Side-chain changes in a minibinder against Peptidase E

The starting design was a helical minibinder of 63 residues, modelled with its first and third helices lying across a largely β-stranded face of Peptidase E. All structures here were computed, and every gain or loss in binding was a prediction, with nothing measured.

Target sequence: MKLKKLYFLFIIIPLLAFTTHKYYLSLTQIKFKEESKAVQIIINVFMDDIEIALNKDYDIDLQLATKKELKNNDVYFKRYLKTKLQFKINTSKKEFTYIGKEYDGDLVYFYLEIEDITEVNSIEITNKILLTHFPKQENLIKTEVHNKNKSVLLSKDDYREKLTYQ

Starting binder sequence: MTRAEDRAVHKALKGALMALRKNKSKLSDGKVDKIVSDVLKTADKYGVYENMANIADALIYDQ

Folding the sequences together gives this model.
Amino acid sequence: MKLKKLYFLFIIIPLLAFTTHKYYLSLTQIKFKEESKAVQIIINVFMDDIEIALNKDYDIDLQLATKKELKNNDVYFKRYLKTKLQFKINTSKKEFTYIGKEYDGDLVYFYLEIEDITEVNSIEITNKILLTHFPKQENLIKTEVHNKNKSVLLSKDDYREKLTYQ
Amino acid sequence: MTRAEDRAVHKALKGALMALRKNKSKLSDGKVDKIVSDVLKTADKYGVYENMANIADALIYDQ
Repeated sequence: MKLKKLYFLFIIIPLLAFTTHKYYLSLTQIKFKEESKAVQIIINVFMDDIEIALNKDYDIDLQLATKKELKNNDVYFKRYLKTKLQFKINTSKKEFTYIGKEYDGDLVYFYLEIEDITEVNSIEITNKILLTHFPKQENLIKTEVHNKNKSVLLSKDDYREKLTYQ
Repeated sequence: MTRAEDRAVHKALKGALMALRKNKSKLSDGKVDKIVSDVLKTADKYGVYENMANIADALIYDQ
């Protein structure tokens, strides 16, 4: 009886946490910087997941965050993001600038910007990041426009959404 | 923490918030807030608070 309680506490609880590994979740933060006349976009994804996707899509070996990391790899990340993301602001398709990326532990952060935006009444987001390689991937979008926060969870079957702000 | 440990913590906490999102209609607001608080306290302990707070806001509270 006592051994079963100890077994349950130290074996079963970690196994339950282990089964949650099937969850794939990214975060995209979109903020209208009215003072800068720009829309800032910051995306974080699991480094291992994005590495797998790019290595397969482009037949490369990134080896991110190691001494053998593929040099000049920003060209592949820029291409991938341009393929997987689309933004419409006030119903008009806008091109984004790839600023760069950084690593933080298990995550890769991408920094993007859409310039010359004086007002935002709506944002339509298309986000197909990781969906081809990980059908269980979900892409969480968090927006801040005029101090109004709106969020949406995108997925393989529902990868586009329009948000309005007035 | 190592990259593998960071990933394990993030996956567990993200999974907890996803499960909460799916079930929050069956829970009182007080219980939802308590669960989020516990997730964020754990996130703080493991040095991943800011990212997890943004996720919690977006998944649970931003409507």

Helix 1 began beside an acidic patch, where the binder's Arg3 and Arg7 formed salt bridges with the target's Asp48 and Asp49. It then ran past target Phe46 toward Tyr23 and Leu25. On helix 3, Asn51 and Asn54 hydrogen-bonded to target Asn44 and Gln29, while Ile55, Ala58 and Leu59 gathered around target Leu140. The binder's tail reached target Ser151. Each variant was made from the best design so far, the baseline, and compared with it.

Changing Asp62 to Glu, in the binder's tail, was predicted to be severely damaging. The aspartate had hydrogen-bonded to target Ser151, whereas the glutamate variant could not be placed reliably on the target. An extra methylene keeps the charge but moves the carboxylate, which may have been awkward in this design. Without a trustworthy model, though, the size of the loss went unexplained. Asp62 stayed.

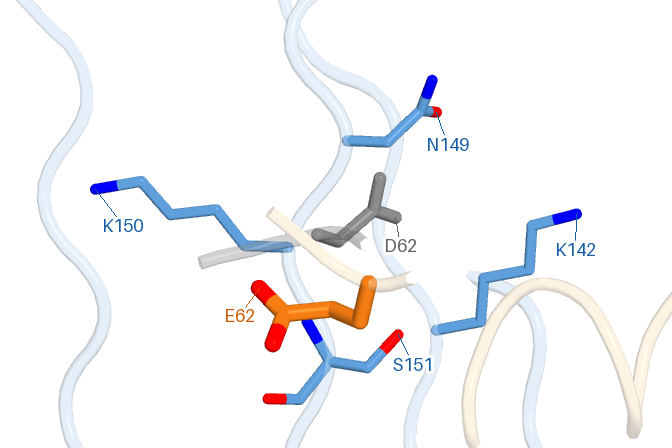
Binder Asp62 to Glu, with the old side chain in gray, the new one in orange, and target Lys142, Asn149, Lys150 and Ser151 in blue. Dashes in these pictures mark polar contacts in a single prediction; the description keeps to bonds found in a majority of the models.

The variant taking Arg7 to Glu in helix 1 was expected to be a far weaker binder. Besides pairing with target Asp49, the arginine had rested against Phe46 and Asp106. No dependable arrangement emerged for the glutamate variant, so its contacts were unknown. The likely trouble was that reversing the charge both removed a salt bridge and brought an acid toward an acidic surface. The change was dropped.

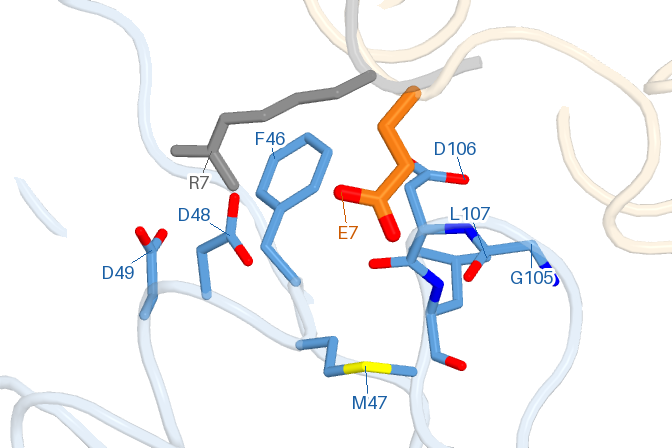
Binder Arg7 to Glu, overlaid on the earlier design's pose, with target Phe46, Asp48, Asp49 and Asp106.

One turn along helix 1, Lys11 to Ser was predicted to boost binding greatly. The lysine had leaned on target Phe46, while the serine hydrogen-bonded to the backbone of target Tyr23. Binder Arg7 also gained contact with target Lys22, and binder Met18 lost touch with target Leu25. A short polar side chain can reach a nearby backbone with little loss of freedom, and that bond probably suited the site better than a flexible, charged lysine did. This variant became the baseline.

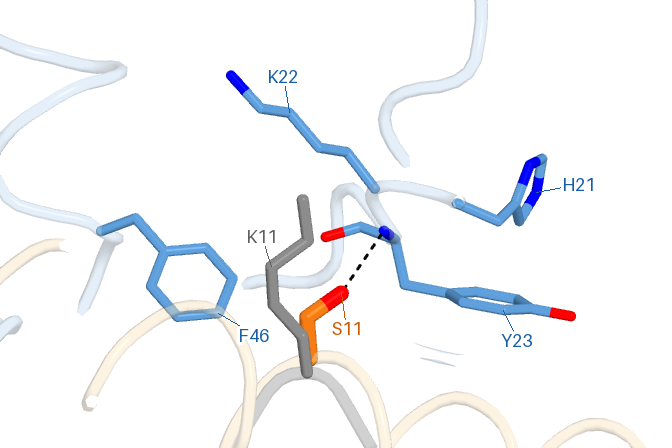
Binder Lys11 to Ser, beside target His21, Lys22, Tyr23 and Phe46.

In helix 3, Leu59 to Tyr had a strongly negative predicted effect. The tyrosine kept the leucine's contacts with target Leu140 and Leu153 and added a hydrogen bond to Glu138, while binder Asn54 and Asp57 picked up polar interactions with target Lys142. Helix 1, however, lost the hydrogen bonds from Ser11 to target Tyr23 and from the Arg7 backbone to target Asp106, along with Met18's contact with target Leu153. The larger ring may have shifted the binder, buying local contacts at the other helix's expense. Leu59 was retained.

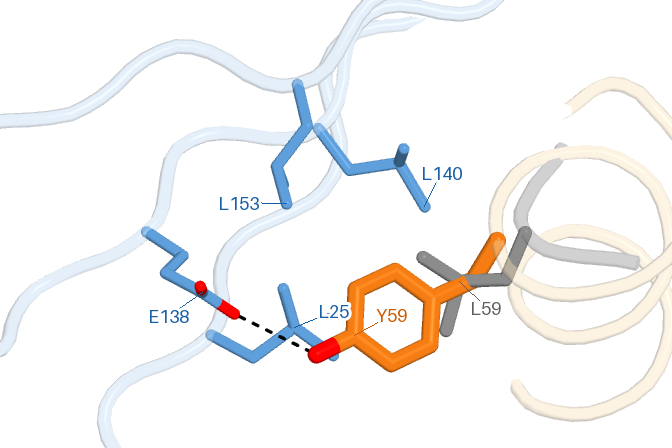
Binder Leu59 to Tyr, with target Leu25, Glu138, Leu140 and Leu153.

Near the start of helix 1, Asp6 to Arg was predicted to be advantageous. The aspartate had sat against target Asp106, acid beside acid. Arginine formed salt bridges with both Asp104 and Asp106 in that part of the target and hydrogen-bonded to the Asp104 backbone. Replacing a likely repulsion with an attraction appeared to outweigh the loss of binder Arg7's backbone hydrogen bond to target Asp106. Arg6 was carried forward alongside Ser11.

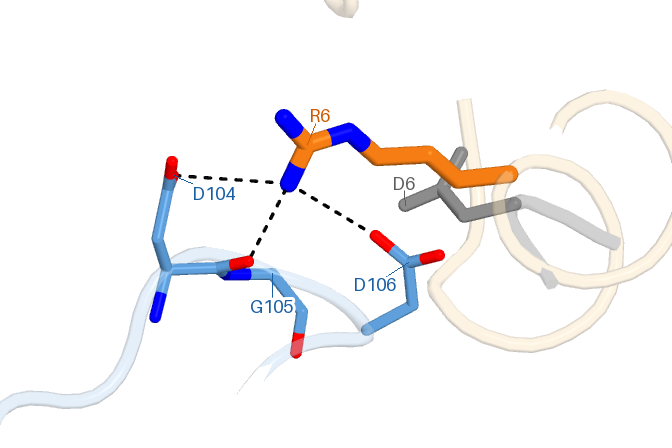
Binder Asp6 to Arg, next to target Asp104, Gly105 and Asp106.

Ala58 to Gly, in helix 3, was predicted to be tolerated, with no clear gain. The alanine methyl had nestled against target Leu140 and Lys142, while glycine only grazed those residues and Ser151. The neighbouring binder Asp57 came into contact with Lys142, which may have offset the missing methyl. The baseline kept alanine.

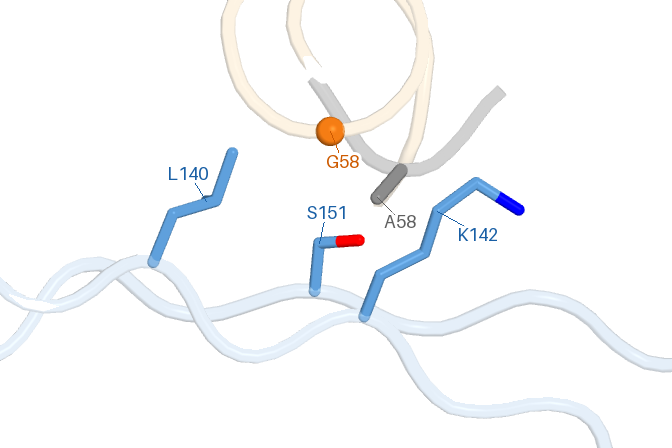
Binder Ala58 to Gly, with target Leu140, Lys142 and Ser151.

Changing Lys14 to Ile in helix 1 gave what was expected to be a stronger binder. The lysine had lain against target Leu25 and Phe46 and hydrogen-bonded to the Leu25 backbone. Isoleucine gave up that bond and settled against Tyr23 and Leu25, a nonpolar surface that plausibly preferred a branched hydrocarbon to a charged group. The benefit may also have spread along the helix, since binder Arg6 now touched target Gly105, and binder Arg7 bonded to the target's Tyr23 backbone and recovered its own backbone bond to Asp106. Binder Ile55 lost contact with target Leu27. Ile14 joined the baseline.

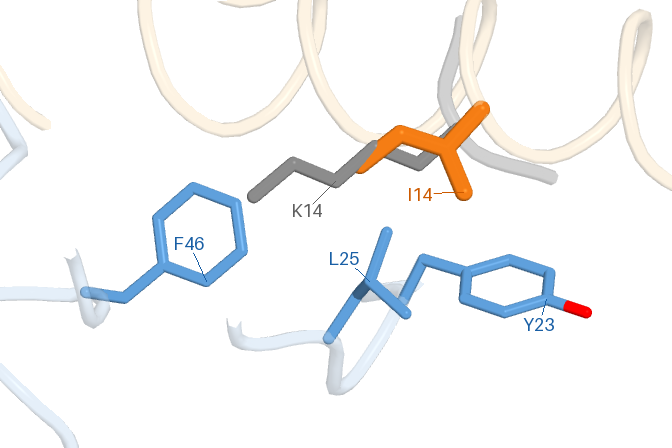
Binder Lys14 to Ile, with target Tyr23, Leu25 and Phe46.

The predicted effect of Ile55 to Val, in helix 3, was neutral. Isoleucine had spanned target Leu25 and Leu140, but valine, one carbon smaller, reached only Leu25. Binder Ser11 also lost some packing against target Tyr23. With binder Ala58 and Leu59 still covering Leu140, the extra reach seemed dispensable. Ile55 remained.

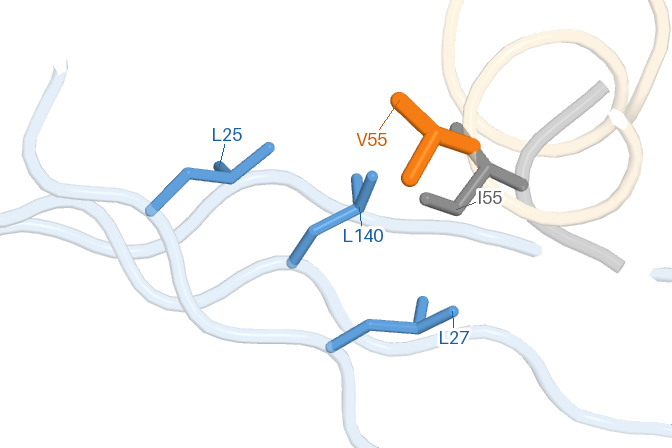
Binder Ile55 to Val, among target Leu25, Leu27 and Leu140.

Ala58 to Gly was tried again, now with Ile14 present, and was again predicted to be tolerated. Packing against target Leu140 and Lys142 faded to a glancing touch as before. This time binder Arg3 bonded to the backbone of target Leu64 and binder Arg21 met target Leu153, while the tail lost a backbone bond to target Asn149. The same outcome amid different rearrangements suggested that the methyl contributed little. The change was not adopted.

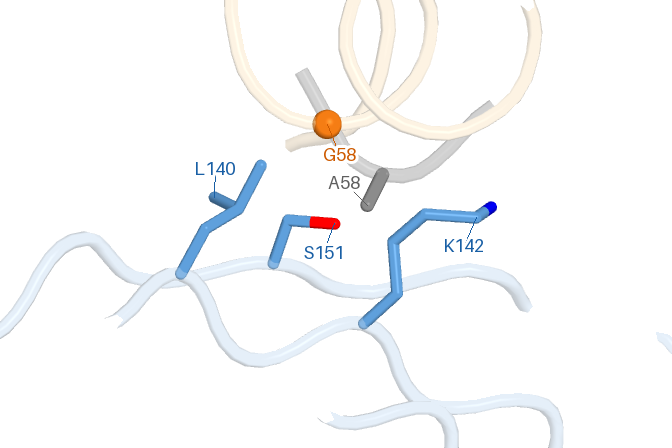
Binder Ala58 to Gly, shown against target Leu140, Lys142 and Ser151.

At the binder's C terminus, Gln63 to Asn left predicted binding about level. Gln63 had made a backbone-to-backbone hydrogen bond with target Asn149, and the asparagine made one with Ser151 instead. Both bonds used the main chain, which probably explained why shortening the side chain mattered so little. Gln63 was kept.

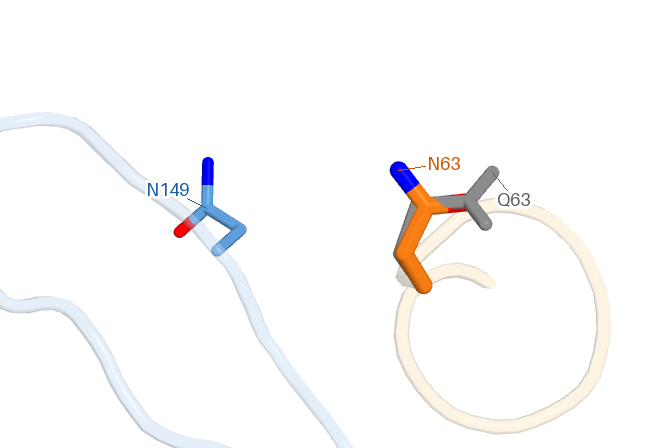
Binder Gln63 to Asn, near target Asn149.

Back in helix 1, Ser11 to Gln was predicted neither to boost nor to diminish binding. Glutamine preserved the hydrogen bond to the target's Tyr23 backbone and the packing against that residue, though not the contact with Lys22. Binder Arg7 traded its contacts with target Lys22 and Tyr23 for packing against Asp106, and binder Met18 lost target Leu153. Since two side chains of different length served similarly, a neutral group able to bond to that backbone looked more important than small size. Serine stayed.

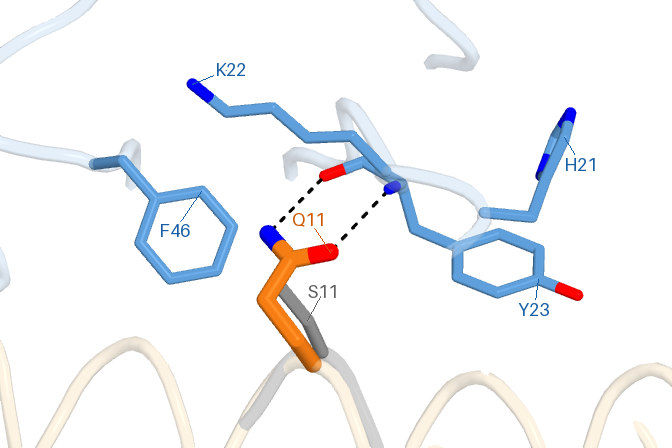
Binder Ser11 to Gln, with target His21, Lys22, Tyr23 and Phe46.

Asp62 to Tyr, in the tail, was predicted to be tolerated. In this baseline the aspartate formed a salt bridge with target Lys142, touched Asn149 and hydrogen-bonded to Ser151. Tyrosine lost the polar links but lay across Lys142, Asn149, Lys150 and Ser151. Binder Asn54 and the Ala58 backbone took up hydrogen bonds to Lys142 and Ser151 respectively, and binder Leu27 met target Leu6. Gains and losses apparently balanced, and the baseline was unchanged.

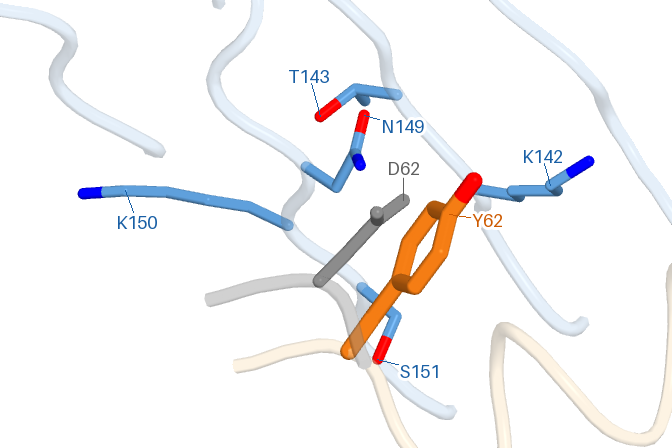
Binder Asp62 to Tyr, alongside target Lys142, Asn149, Lys150 and Ser151.

The variant taking Arg6 to Tyr in helix 1 was expected to bind about as well as the baseline. Tyrosine stayed against target Gly105 and Asp106 but lost the salt bridges and the hydrogen bond to the Asp104 backbone. Binder Arg3 exchanged contact with target Gly105 for a bond to the Leu64 backbone. This suggested that much of the earlier gain at position 6 came from removing the aspartate, or that ring packing could stand in for charge pairing. Arg6 was retained.

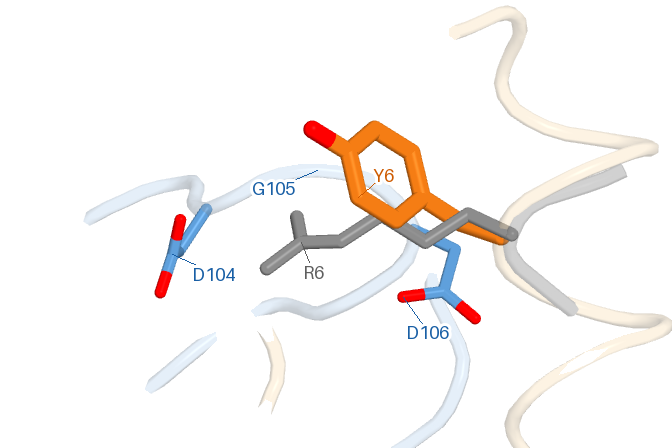
Binder Arg6 to Tyr, with target Asp104, Gly105 and Asp106.

Further along helix 1, Gly15 to Ser had no appreciable predicted effect. Glycine had only brushed target Tyr23. Serine hydrogen-bonded to target His21, which binder Ser11 now touched as well. A hydrogen bond at the rim of an interface competes with water, so this one may have brought little net benefit. Gly15 stayed.

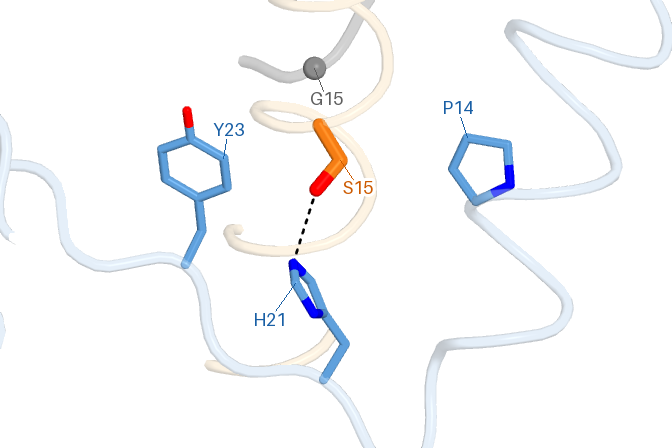
Binder Gly15 to Ser, near target Pro14, His21 and Tyr23.

Changing the tail's Asp62 to His was predicted to make little difference. Histidine lost the salt bridge to target Lys142, remained against Asn149 and held Ser151 through backbone hydrogen bonding. Binder Gln63 lost its bond to Asn149. Meanwhile Lys142 found other binder partners, a salt bridge with Asp57 and a hydrogen bond with Asn54, which may have compensated. The change was not carried forward.

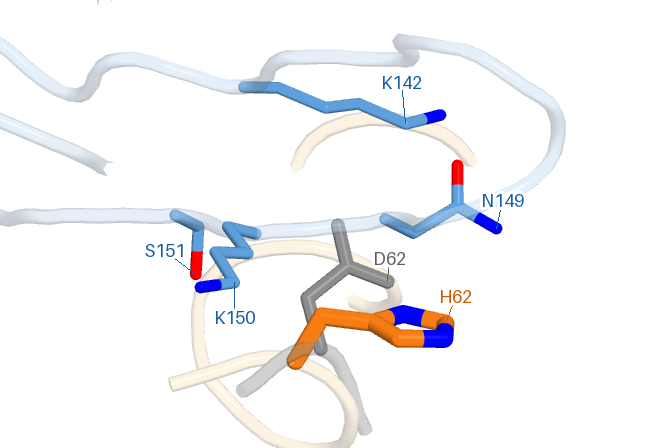
Binder Asp62 to His, with target Lys142, Asn149, Lys150 and Ser151.

In helix 2, Asp44 to Glu was predicted to be neutral. Neither residue made lasting contact with the target, so a change that preserved the charge had little obvious means of mattering. The binder's tail gained a contact with target Lys150 and a backbone bond with Ser151, perhaps reflecting its own mobility. The baseline kept Asp44.

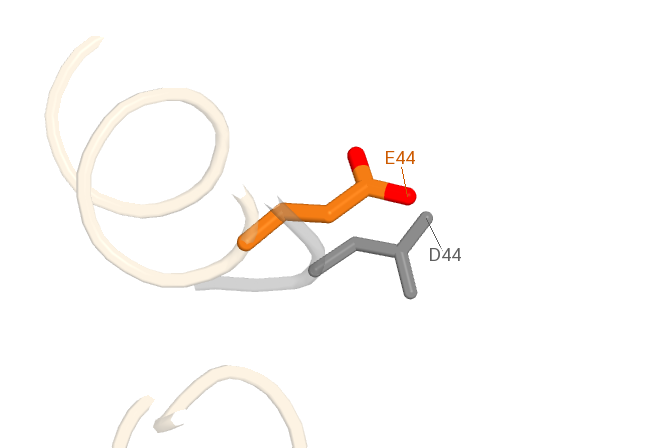
Binder Asp44 to Glu, with no target residue near enough to be drawn.

Asp62 to Gln, in the tail, was predicted to be tolerated without advantage. Glutamine lost the salt bridge to target Lys142 but kept the contact with Asn149 and the hydrogen bond to Ser151, adding a main-chain bond to the latter. Binder Gln63 lost its bond to Asn149. Glutamine is about as long as glutamate, so length alone was unlikely to explain the earlier predicted damage. That change had also been made in the starting design, which may have been less forgiving. Asp62 remained.

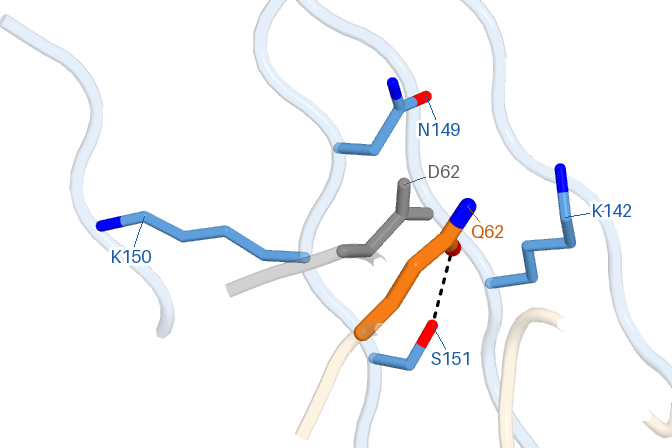
Binder Asp62 to Gln, beside target Lys142, Asn149, Lys150 and Ser151.

The best design overall combined Asp6 to Arg, Lys11 to Ser and Lys14 to Ile, all on helix 1. Its interface was modelled with confidence, and it was expected to be a far stronger binder than the starting design.

Final binder sequence: MTRAERRAVHSALIGALMALRKNKSKLSDGKVDKIVSDVLKTADKYGVYENMANIADALIYDQ

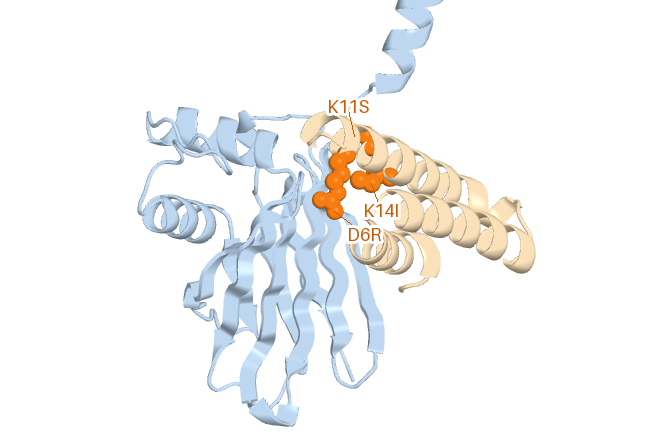
The whole final complex, with the target in pale blue, the binder in pale orange and the changed side chains Arg6, Ser11 and Ile14 as orange spheres.

Taken together, the predictions favored a first helix whose chemistry tracked the surface beneath it. Facing target Asp48, Asp49, Asp104 and Asp106, that meant arginine at binder position 7, arginine or tyrosine at 6, and an acid at neither. Position 11 did best with a neutral side chain, serine or glutamine, bonded to the target's Tyr23 backbone, and position 14 with a hydrophobic one against target Tyr23 and Leu25. Lysine was less favorable at both. Binder Arg3, His10, Met18, Asn51 and Asn54 also carried contacts, but were never varied.

On helix 3, the predictions favored compact nonpolar packing over target Leu140. Trimming binder position 55 or 58 was tolerated, whereas a bulky tyrosine in place of Leu59 was a change to avoid, apparently because it loosened helix 1. In the improved design, position 62 accepted aspartate, tyrosine, histidine or glutamine, each staying against target Asn149 and Ser151, while glutamate remained a risk on the evidence of the starting design.